A tryptophan at the end of a helix is the landmark of this site on an N-acetylmuramoyl-L-alanine amidase from Dethiosulfovibrio. All structures and binding outcomes here come from computation, not from measurement.

Target sequence: MRIAIDPGHGGKDPGAVGGQLRESEVALAISLFLRDELVDGGHSVLMTRETDVFITIGDRCRLANTWKADLFLSIHCNAASSPQAHGMELLIFPGSARGRDLAGHIWGALRDIPGLRDRGIKPRGDLGVLRGTSMPAVLVEAAFISNPENRRDHLETTHGRRRIAKAIAQGVMEWV

Starting binder, a 79-residue minibinder: MSQEKFDEVFMKYLKKYMKEEGLSTKPLNKIKSPEQLDLVVNQYTPEQAELIYDLAALAYRAALRERRAEEAAGGGSSQ

Structure prediction before any mutation:
């Protein structure tokens, strides 16, 4: 399958910041591990960025659409003003039956990660990368960069980042 | 760089990459943008169409690199 991976933010846009972490860096690292898992699984991968560069929402969508991706995965970290908010969630475009089905498989794999609270699958019609892409799409909020436990256990280490990527890849491979 | 100029650069790179793969670029004379590829890819075999979409992604990335380089060469910032 042709799989587009969209690491959130980048370049002049660090995304959310928590502790010493920038969302753009964490998102890229998870995305690069995810690419490696999916390529090893026999899939073709296009990343909207492979380095720390700024890409607009419009170009993220146009690139995936131009390449004729079969599915689109946007990788993000969540943030809240409260440091207690934690866990993962999956965002889909409202009414996307195939997007919801894909998210269900990814959700099933992510909920097996110890200490990662399951916040569910939620429709979001206001997210540009979900609205502007023409194939099944999921935005993964992998964990809260604003939460010290999520940072320590999931976001700041290579092991934590790779574990998240493997779970996402497992869910994708079960769906395809 | 304007969207129109960007799409011109994209088409330039796509035609270049298609020629390097031995593909005719004549069908592309009818189109100006990435979105219009679907209008012409049926003039190729299914295997060629898949290759064209791969080359189009490379061409898009090349156009992105040129836009970034143009912005940097303009003094990095107009501030």
């Amino acid at each position: 399958m042709r799989i587009a991976i969209d690491p959130g933010h980048g370049g002049k846009d660090p995304g959310a910041v928590g502790g010493q972490l920038r969302e753009s860096e964490v998102a890229l690292a998870i995305s690069l591990f995810l690419r490696d898992e999916l390529v090893d699984g026999g899939h073709s991968v296009l990343m909207t960025r492979e380095t720390d560069v700024f890409i607009t929402i419009g170009d993220r969508c146009r690139l995936a659409n131009t390449w004729k991706a079969d599915l689109f995965l946007s990788i993000h970290c969540n943030a809240a003003s409260s440091p207690q908010a934690h866990g993962m969630e999956l965002l889909i475009f409202p009414g996307s039956a195939r997007g919801r089905d894909l998210a269900g498989h990814i959700w099933g794999a992510l909920r097996d990660i110890p200490g990662l609270r399951d916040r569910g699958i939620k429709p979001r019609g206001d997210l540009g990368v979900l609205r502007g892409t023409s194939m099944p799409a999921v935005l993964v909020e992998a964990a809260f960069i604003s939460n010290p436990e999520n940072r320590r256990d999931h976001l700041e280490t290579t092991h934590g980042r790779r574990r998240i990527a493997k779970a996402i890849a497992q869910g994708v491979m079960e769906w395809v | 760089m304007s969207q129109e100029k960007f799409d011109e650069v994209f088409m330039k790179y796509l035609k270049k990459y298609m020629k390097e793969e031995g593909l005719s670029t004549k069908p592309l004379n009818k189109i100006k943008s990435p979105e219009q590829l679907d209008l012409v890819v049926n003039q190729y075999t299914p295997e060629q169409a898949e290759l064209i979409y791969d080359l189009a992604a490379l061409a898009y990335r090349a156009a992105l690199r040129e836009r970034r380089a143009e912005e940097a060469a303009g003094g990095g910032s107009s501030q």

That tryptophan, Trp67, shares its helix with the target's Asp59, Arg62, Leu63 and Thr66, with Lys68 and Arg2 nearby. The binder meets them through its first, third and fourth helices. Each variant is built on the baseline, the best design so far.

## Variant 1: Asp7Asn and Tyr53Thr

The binder's Asp7 forms a salt bridge with target Arg62, and its Tyr53 lies against target Lys68. This variant's predicted grip is far looser than before. No reliable pose emerges. Asparagine lacks the charge and threonine the broad ring, and either loss could matter.

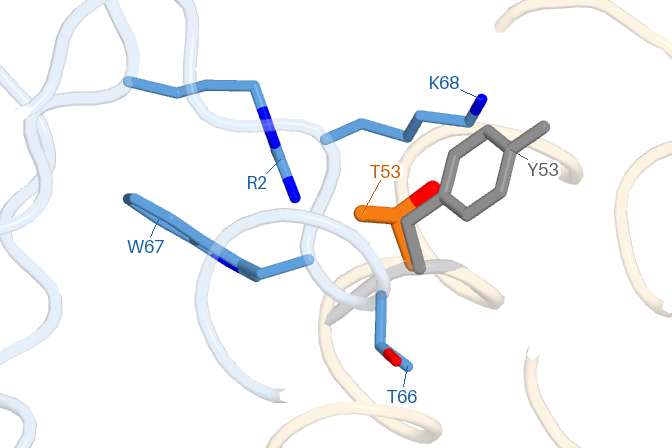
Tyr53Thr overlaid on the baseline pose near Trp67 and Lys68, with the old side chain gray, the new one orange and target residues blue. In every panel, a dashed line is a polar contact in that particular model; a bond that most other predictions lack is treated as absent in the text.

## Variant 2: Leu39Lys and Tyr53Lys

Binder Leu39 has no lasting target contact, while Tyr53 rests on target Lys68. With these changes, the modelled binder appears to bind much less tightly. Its placement is uncertain. Lysine at 53 may be repelled by the target's Lys68 and Arg2, though a charge at 39 could also disturb the binder's fold.

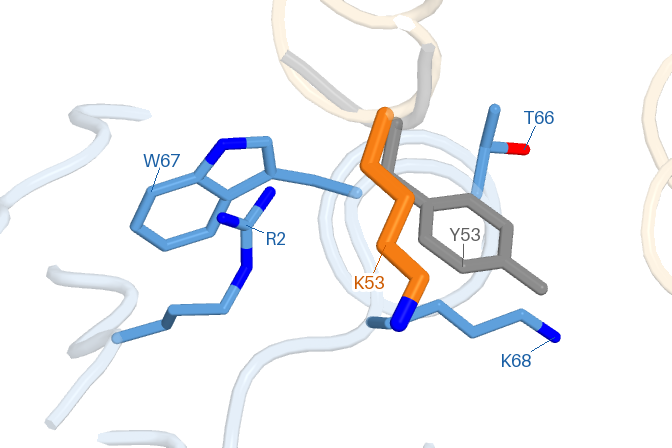
Tyr53Lys with target Arg2, Trp67 and Lys68.

## Variant 3: Tyr60His

Binder Tyr60 hydrogen-bonds to target Asp59 and packs against Asp59, Arg62 and Leu63. The change is predicted to be strongly affinity-reducing. No dependable pose remains. Histidine's smaller, more polar ring probably covers this stretch of helix poorly.

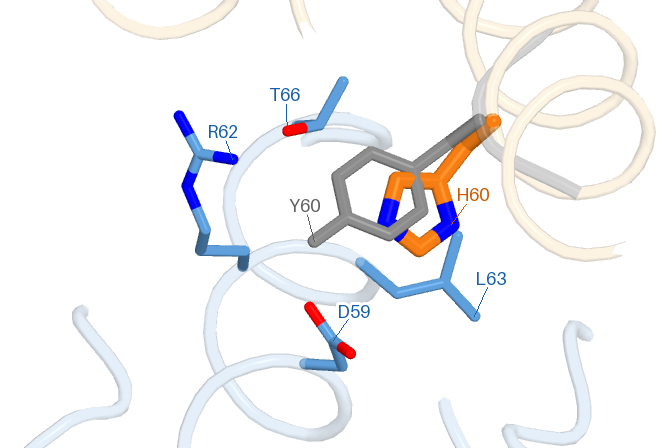
Tyr60His overlaid on the baseline pose by target Asp59, Arg62 and Leu63.

## Variant 4: Tyr53Leu and Asp54Glu

Beside Tyr53 and its contact with target Lys68, binder Asp54 pairs with target Arg2 and hydrogen-bonds to Trp67. The computed binding verdict is very unfavorable. The binder finds no convincing position. Leucine removes the flat ring, and glutamate may carry its charge too far, but the effects cannot be separated.

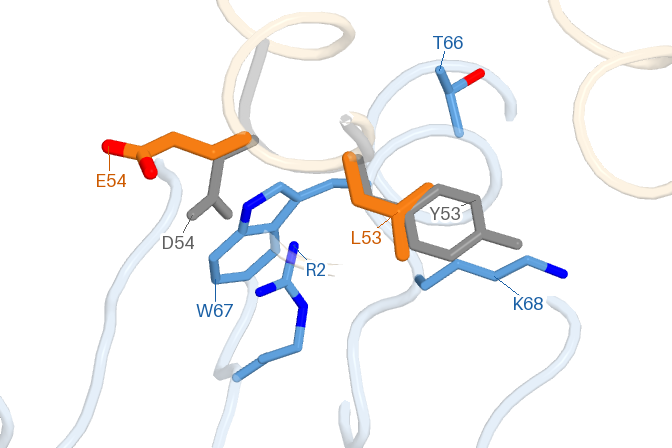
Tyr53Leu and Asp54Glu overlaid on the baseline pose by target Arg2, Trp67 and Lys68.

## Variant 5: Pro34Ala

Binder Pro34, in the third helix, sits against target Arg62 and Thr66. My read of the prediction is a probable large loss in affinity. Alanine only grazes Thr66. Binder Tyr60 gains a hydrogen bond to Arg62, but Asp7 loses Arg62, Phe10 loses Thr66 and Arg61 loses its salt bridge to target Glu50. Proline's rigid ring seems to help seat the wider interface.

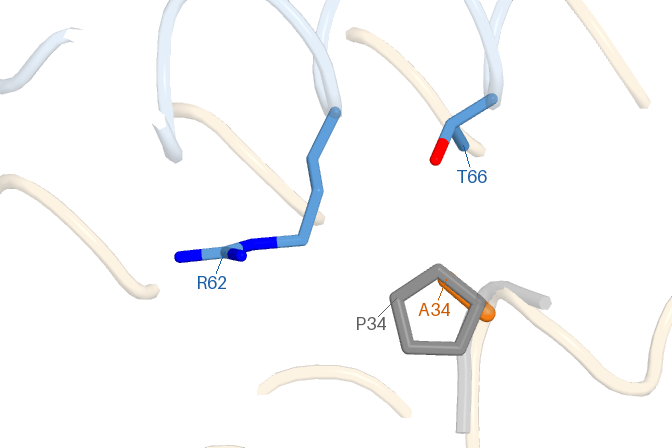
Pro34Ala with target Arg62 and Thr66.

## Variant 6: Tyr60Gln and Leu64Ala

Binder Tyr60 spans target Asp59, Arg62 and Leu63, and Leu64, a turn further along, also leans on Asp59. The modelled grip is much looser than the baseline's. No trustworthy pose is found, plausibly because both changes strip away packing surface.

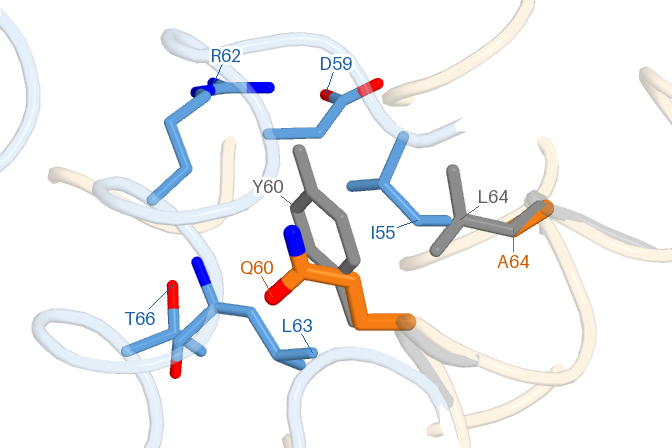
Tyr60Gln and Leu64Ala overlaid on the baseline pose by target Asp59, Arg62 and Leu63.

## Variant 7: Tyr60Gln

Here binder Tyr60, with its packing and its hydrogen bond to target Asp59, is replaced alone. The binder again appears, in the prediction, to bind far less tightly. The pose is unresolved even with Leu64 intact. Glutamine can hydrogen-bond, which suggests that this ability cannot substitute for the ring.

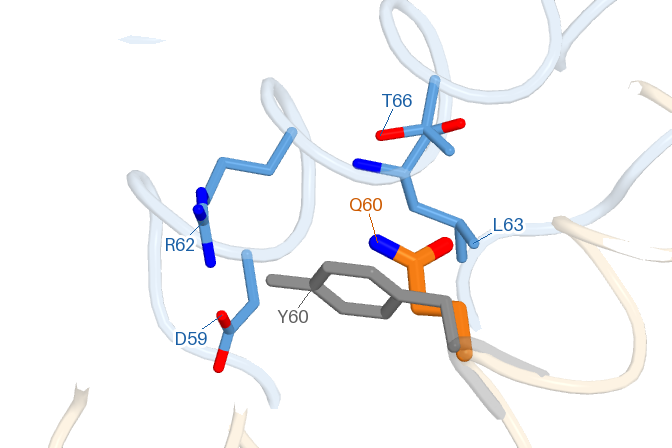
Tyr60Gln overlaid on the baseline pose by target Asp59, Arg62 and Leu63.

## Variant 8: Lys5Glu and Tyr60Phe

Binder Lys5 makes no steady target contact, while Tyr60 offers target Asp59 both its hydroxyl and its ring. The pair is predicted to be affinity-enhancing and enters the baseline. Phe60 gives up the hydrogen bond but still packs on Asp59, Arg62 and Leu63, and binder Gln3 now packs on Arg62. Glu5 makes no steady contact either. Set beside histidine and glutamine, phenylalanine suggests that a large nonpolar ring is what counts, although the gain could come from either change.

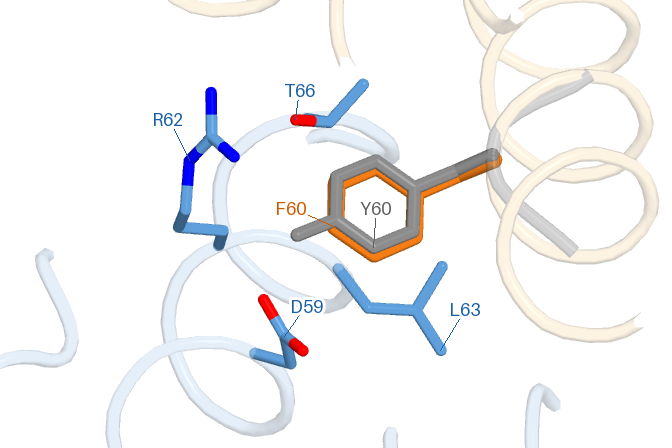
Tyr60Phe with target Asp59, Arg62 and Leu63.

## Variant 9: Tyr53Lys and Arg68Glu

Binder Tyr53 contacts target Lys68, and binder Arg68 lies on target Val53. The predicted binding verdict is strongly unfavorable. Lys53 packs against target Arg2 and Lys68, bringing like charges together. Glu68 scarcely reaches Val53, and binder Ala57 loses the contact it has with target Leu46 in the baseline. Repulsion and thinner packing may both contribute.

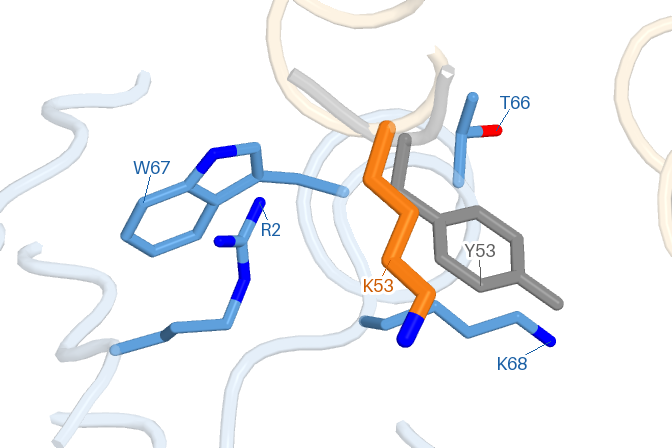
Tyr53Lys with target Arg2, Trp67 and Lys68.

## Variant 10: Glu21Gln

Binder Glu21, in the first helix, has no regular contact with the target. I read the computed result as a probable gain in affinity, and the change is carried forward. Gln21 also stays clear of the target, so contacts do not explain the improvement.

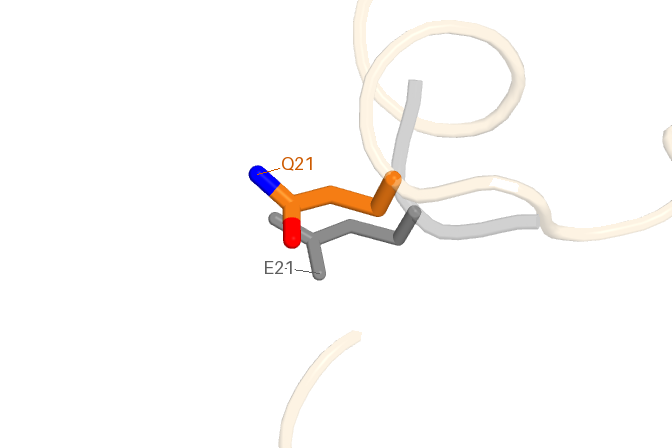
Glu21Gln, with no target residue close enough to draw.

## Variant 11: Glu20Lys

The binder's neighboring Glu20 likewise lies off the interface. The predicted grip is about as tight as before, so the baseline stands. Lys20 finds no partner on the target, which may be why reversing the charge matters little.

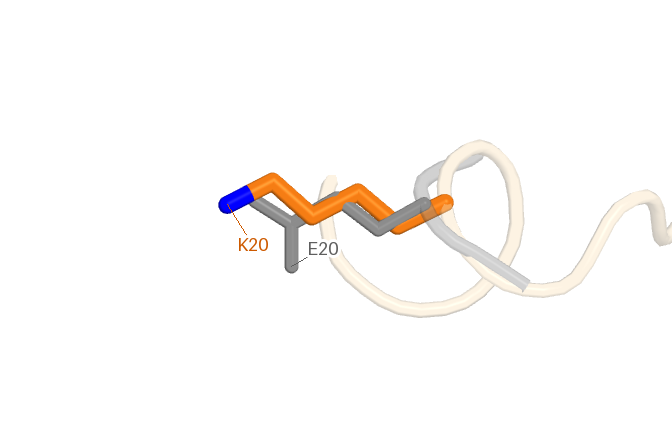
Glu20Lys, with no target residue near enough to show.

## Variant 12: Asp38Val and Tyr53Lys

Binder Asp38 and Tyr53 both engage target Lys68, through a salt bridge and packing respectively. The modelled binder appears to bind less tightly. It also adopts a different pose: Val38 touches target Pro94 and Pro123, while Lys53 packs on Phe93 and hydrogen-bonds to the backbone of Leu130 and Thr133. Losing both holds on Lys68 may make the original site less attractive.

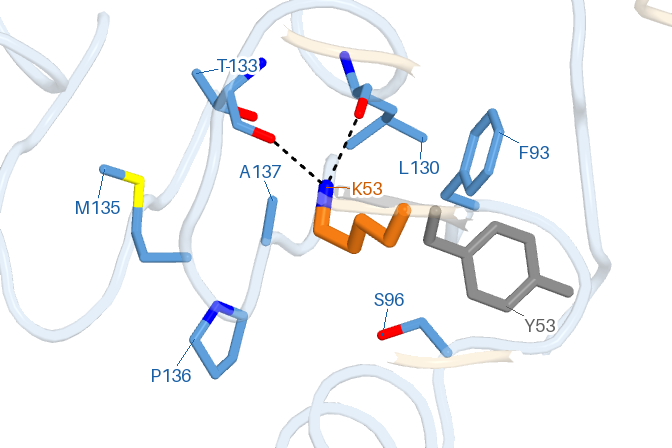
Tyr53Lys by target Phe93, Leu130 and Thr133, with the old binder overlaid on the new pose.

## Variant 13: Asp7Ser and Tyr53Leu

Binder Asp7 pairs with target Arg62, and Tyr53 covers target Lys68. The prediction marks these changes as sharply affinity-reducing. Leu53 still reaches Lys68 and also Arg2, but Ser7 has no stable contact, and binder Gln3 and Pro34 both come off Arg62. The salt bridge may organize the packing around that arginine, though the missing ring could share the blame.

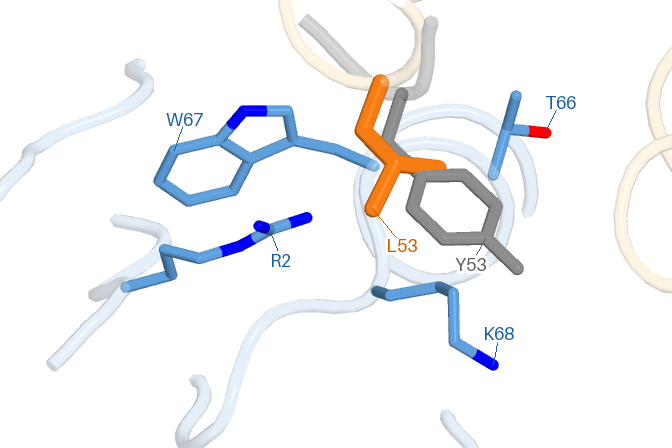
Tyr53Leu with target Arg2, Trp67 and Lys68.

## Variant 14: Asp38Ser and Arg67Lys

Binder Asp38 forms a salt bridge with target Lys68, and binder Arg67 with target Asp59. The computed binding verdict is roughly neutral, and neither change is kept. Lys67 preserves its bridge, while Ser38 only brushes Lys68. The Asp38 bridge therefore seems dispensable, at least with Tyr53 present.

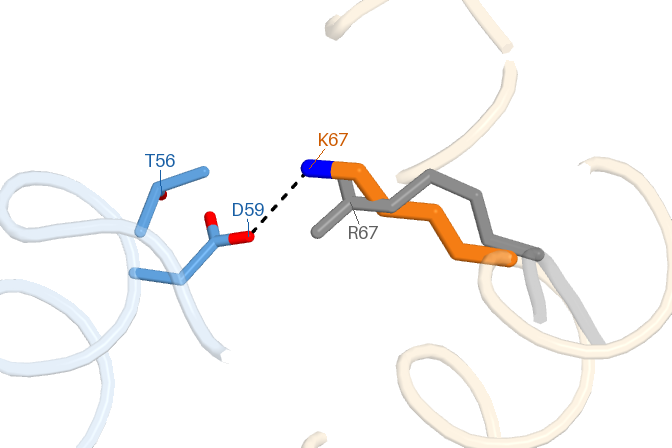
Arg67Lys with target Thr56 and Asp59.

## Variant 15: Arg61Leu and Glu70Ala

In the starting model, binder Arg61 hydrogen-bonds to the backbone of target Met47 and pairs with target Glu50. Binder Glu70 has no persistent target contact. My read is a probable gain in predicted affinity, and both changes join the baseline. Leu61 packs on target Leu63, while Ala70 stays off the interface. Nonpolar packing may be worth more here than a flexible arginine's polar bonds, but helix-favoring alanine could also help.

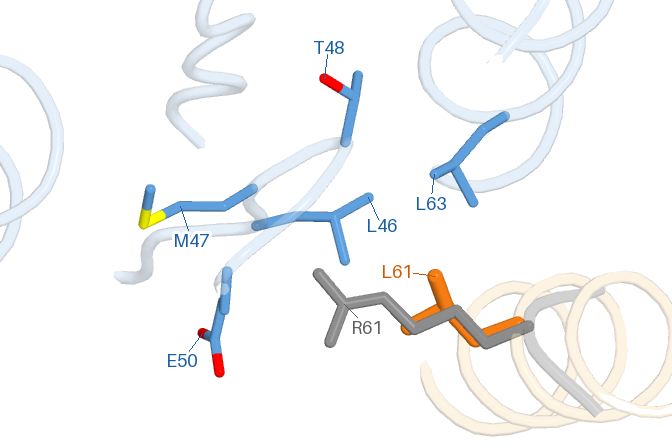
Arg61Leu with target Met47, Glu50 and Leu63.

## Variant 16: Asp7Tyr and Tyr53Gln

Binder Asp7 holds target Arg62 by charge, and Tyr53 lines target Lys68. This variant's expected grip is far looser than before. No credible pose results. Tyrosine at 7 trades charge for bulk, and glutamine at 53 removes the ring, so either could be responsible.

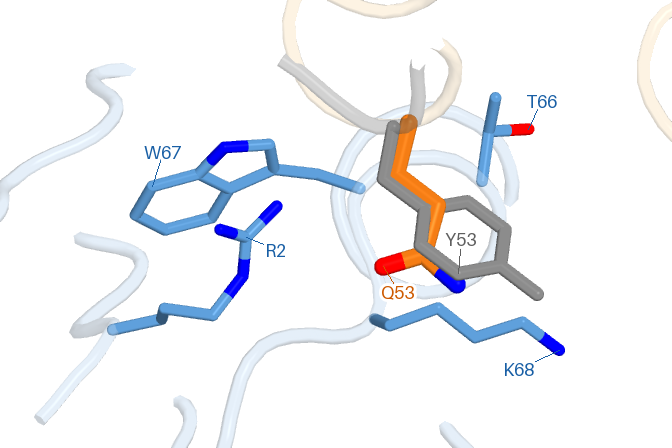
Tyr53Gln with target Arg2, Trp67 and Lys68.

## What the target wants

The best design is variant 15, carrying Lys5Glu, Glu21Gln, Tyr60Phe, Arg61Leu and Glu70Ala. It is predicted to bind far better than the start, with a confidently modelled interface.

Final binder: MSQEEFDEVFMKYLKKYMKEQGLSTKPLNKIKSPEQLDLVVNQYTPEQAELIYDLAALAFLAALRERRAAEAAGGGSSQ

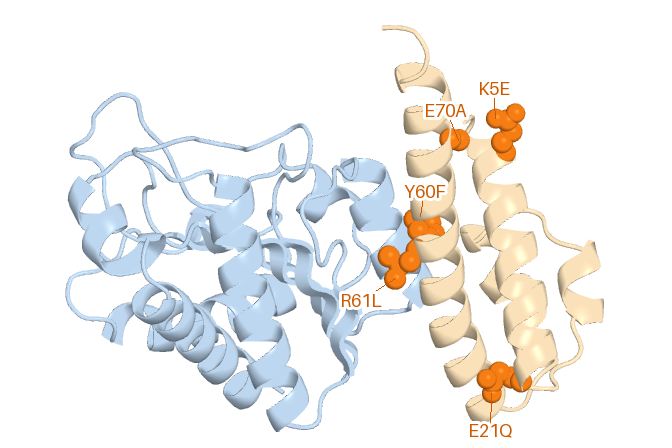
The final complex, with the target pale blue, the binder pale orange and the changed side chains as orange spheres.

The predictions favor a nonpolar center on the binder's fourth helix: phenylalanine at 60 over target Asp59, Arg62 and Leu63, leucine at 61 against Leu63, and alanine at 57 beside Leu46 and Trp67. They also favor proline at 34 against target Arg62 and Thr66.

Around this center, the favored design matches the target's charges. Binder Asp7 and Glu35 meet Arg62, binder Glu50 and Asp54 meet Arg2, and arginine or lysine at binder position 67 meets Asp59. Binder Asp38 appears more negotiable.

The models argue against histidine or glutamine at 60 and alanine at 34. They also favor keeping Tyr53 against target Lys68: every variant replacing it fares worse, although each carries a second change. Asp7, Asp54 and Arg68 look worth keeping too, with the caveat that they are only ever changed alongside Tyr53.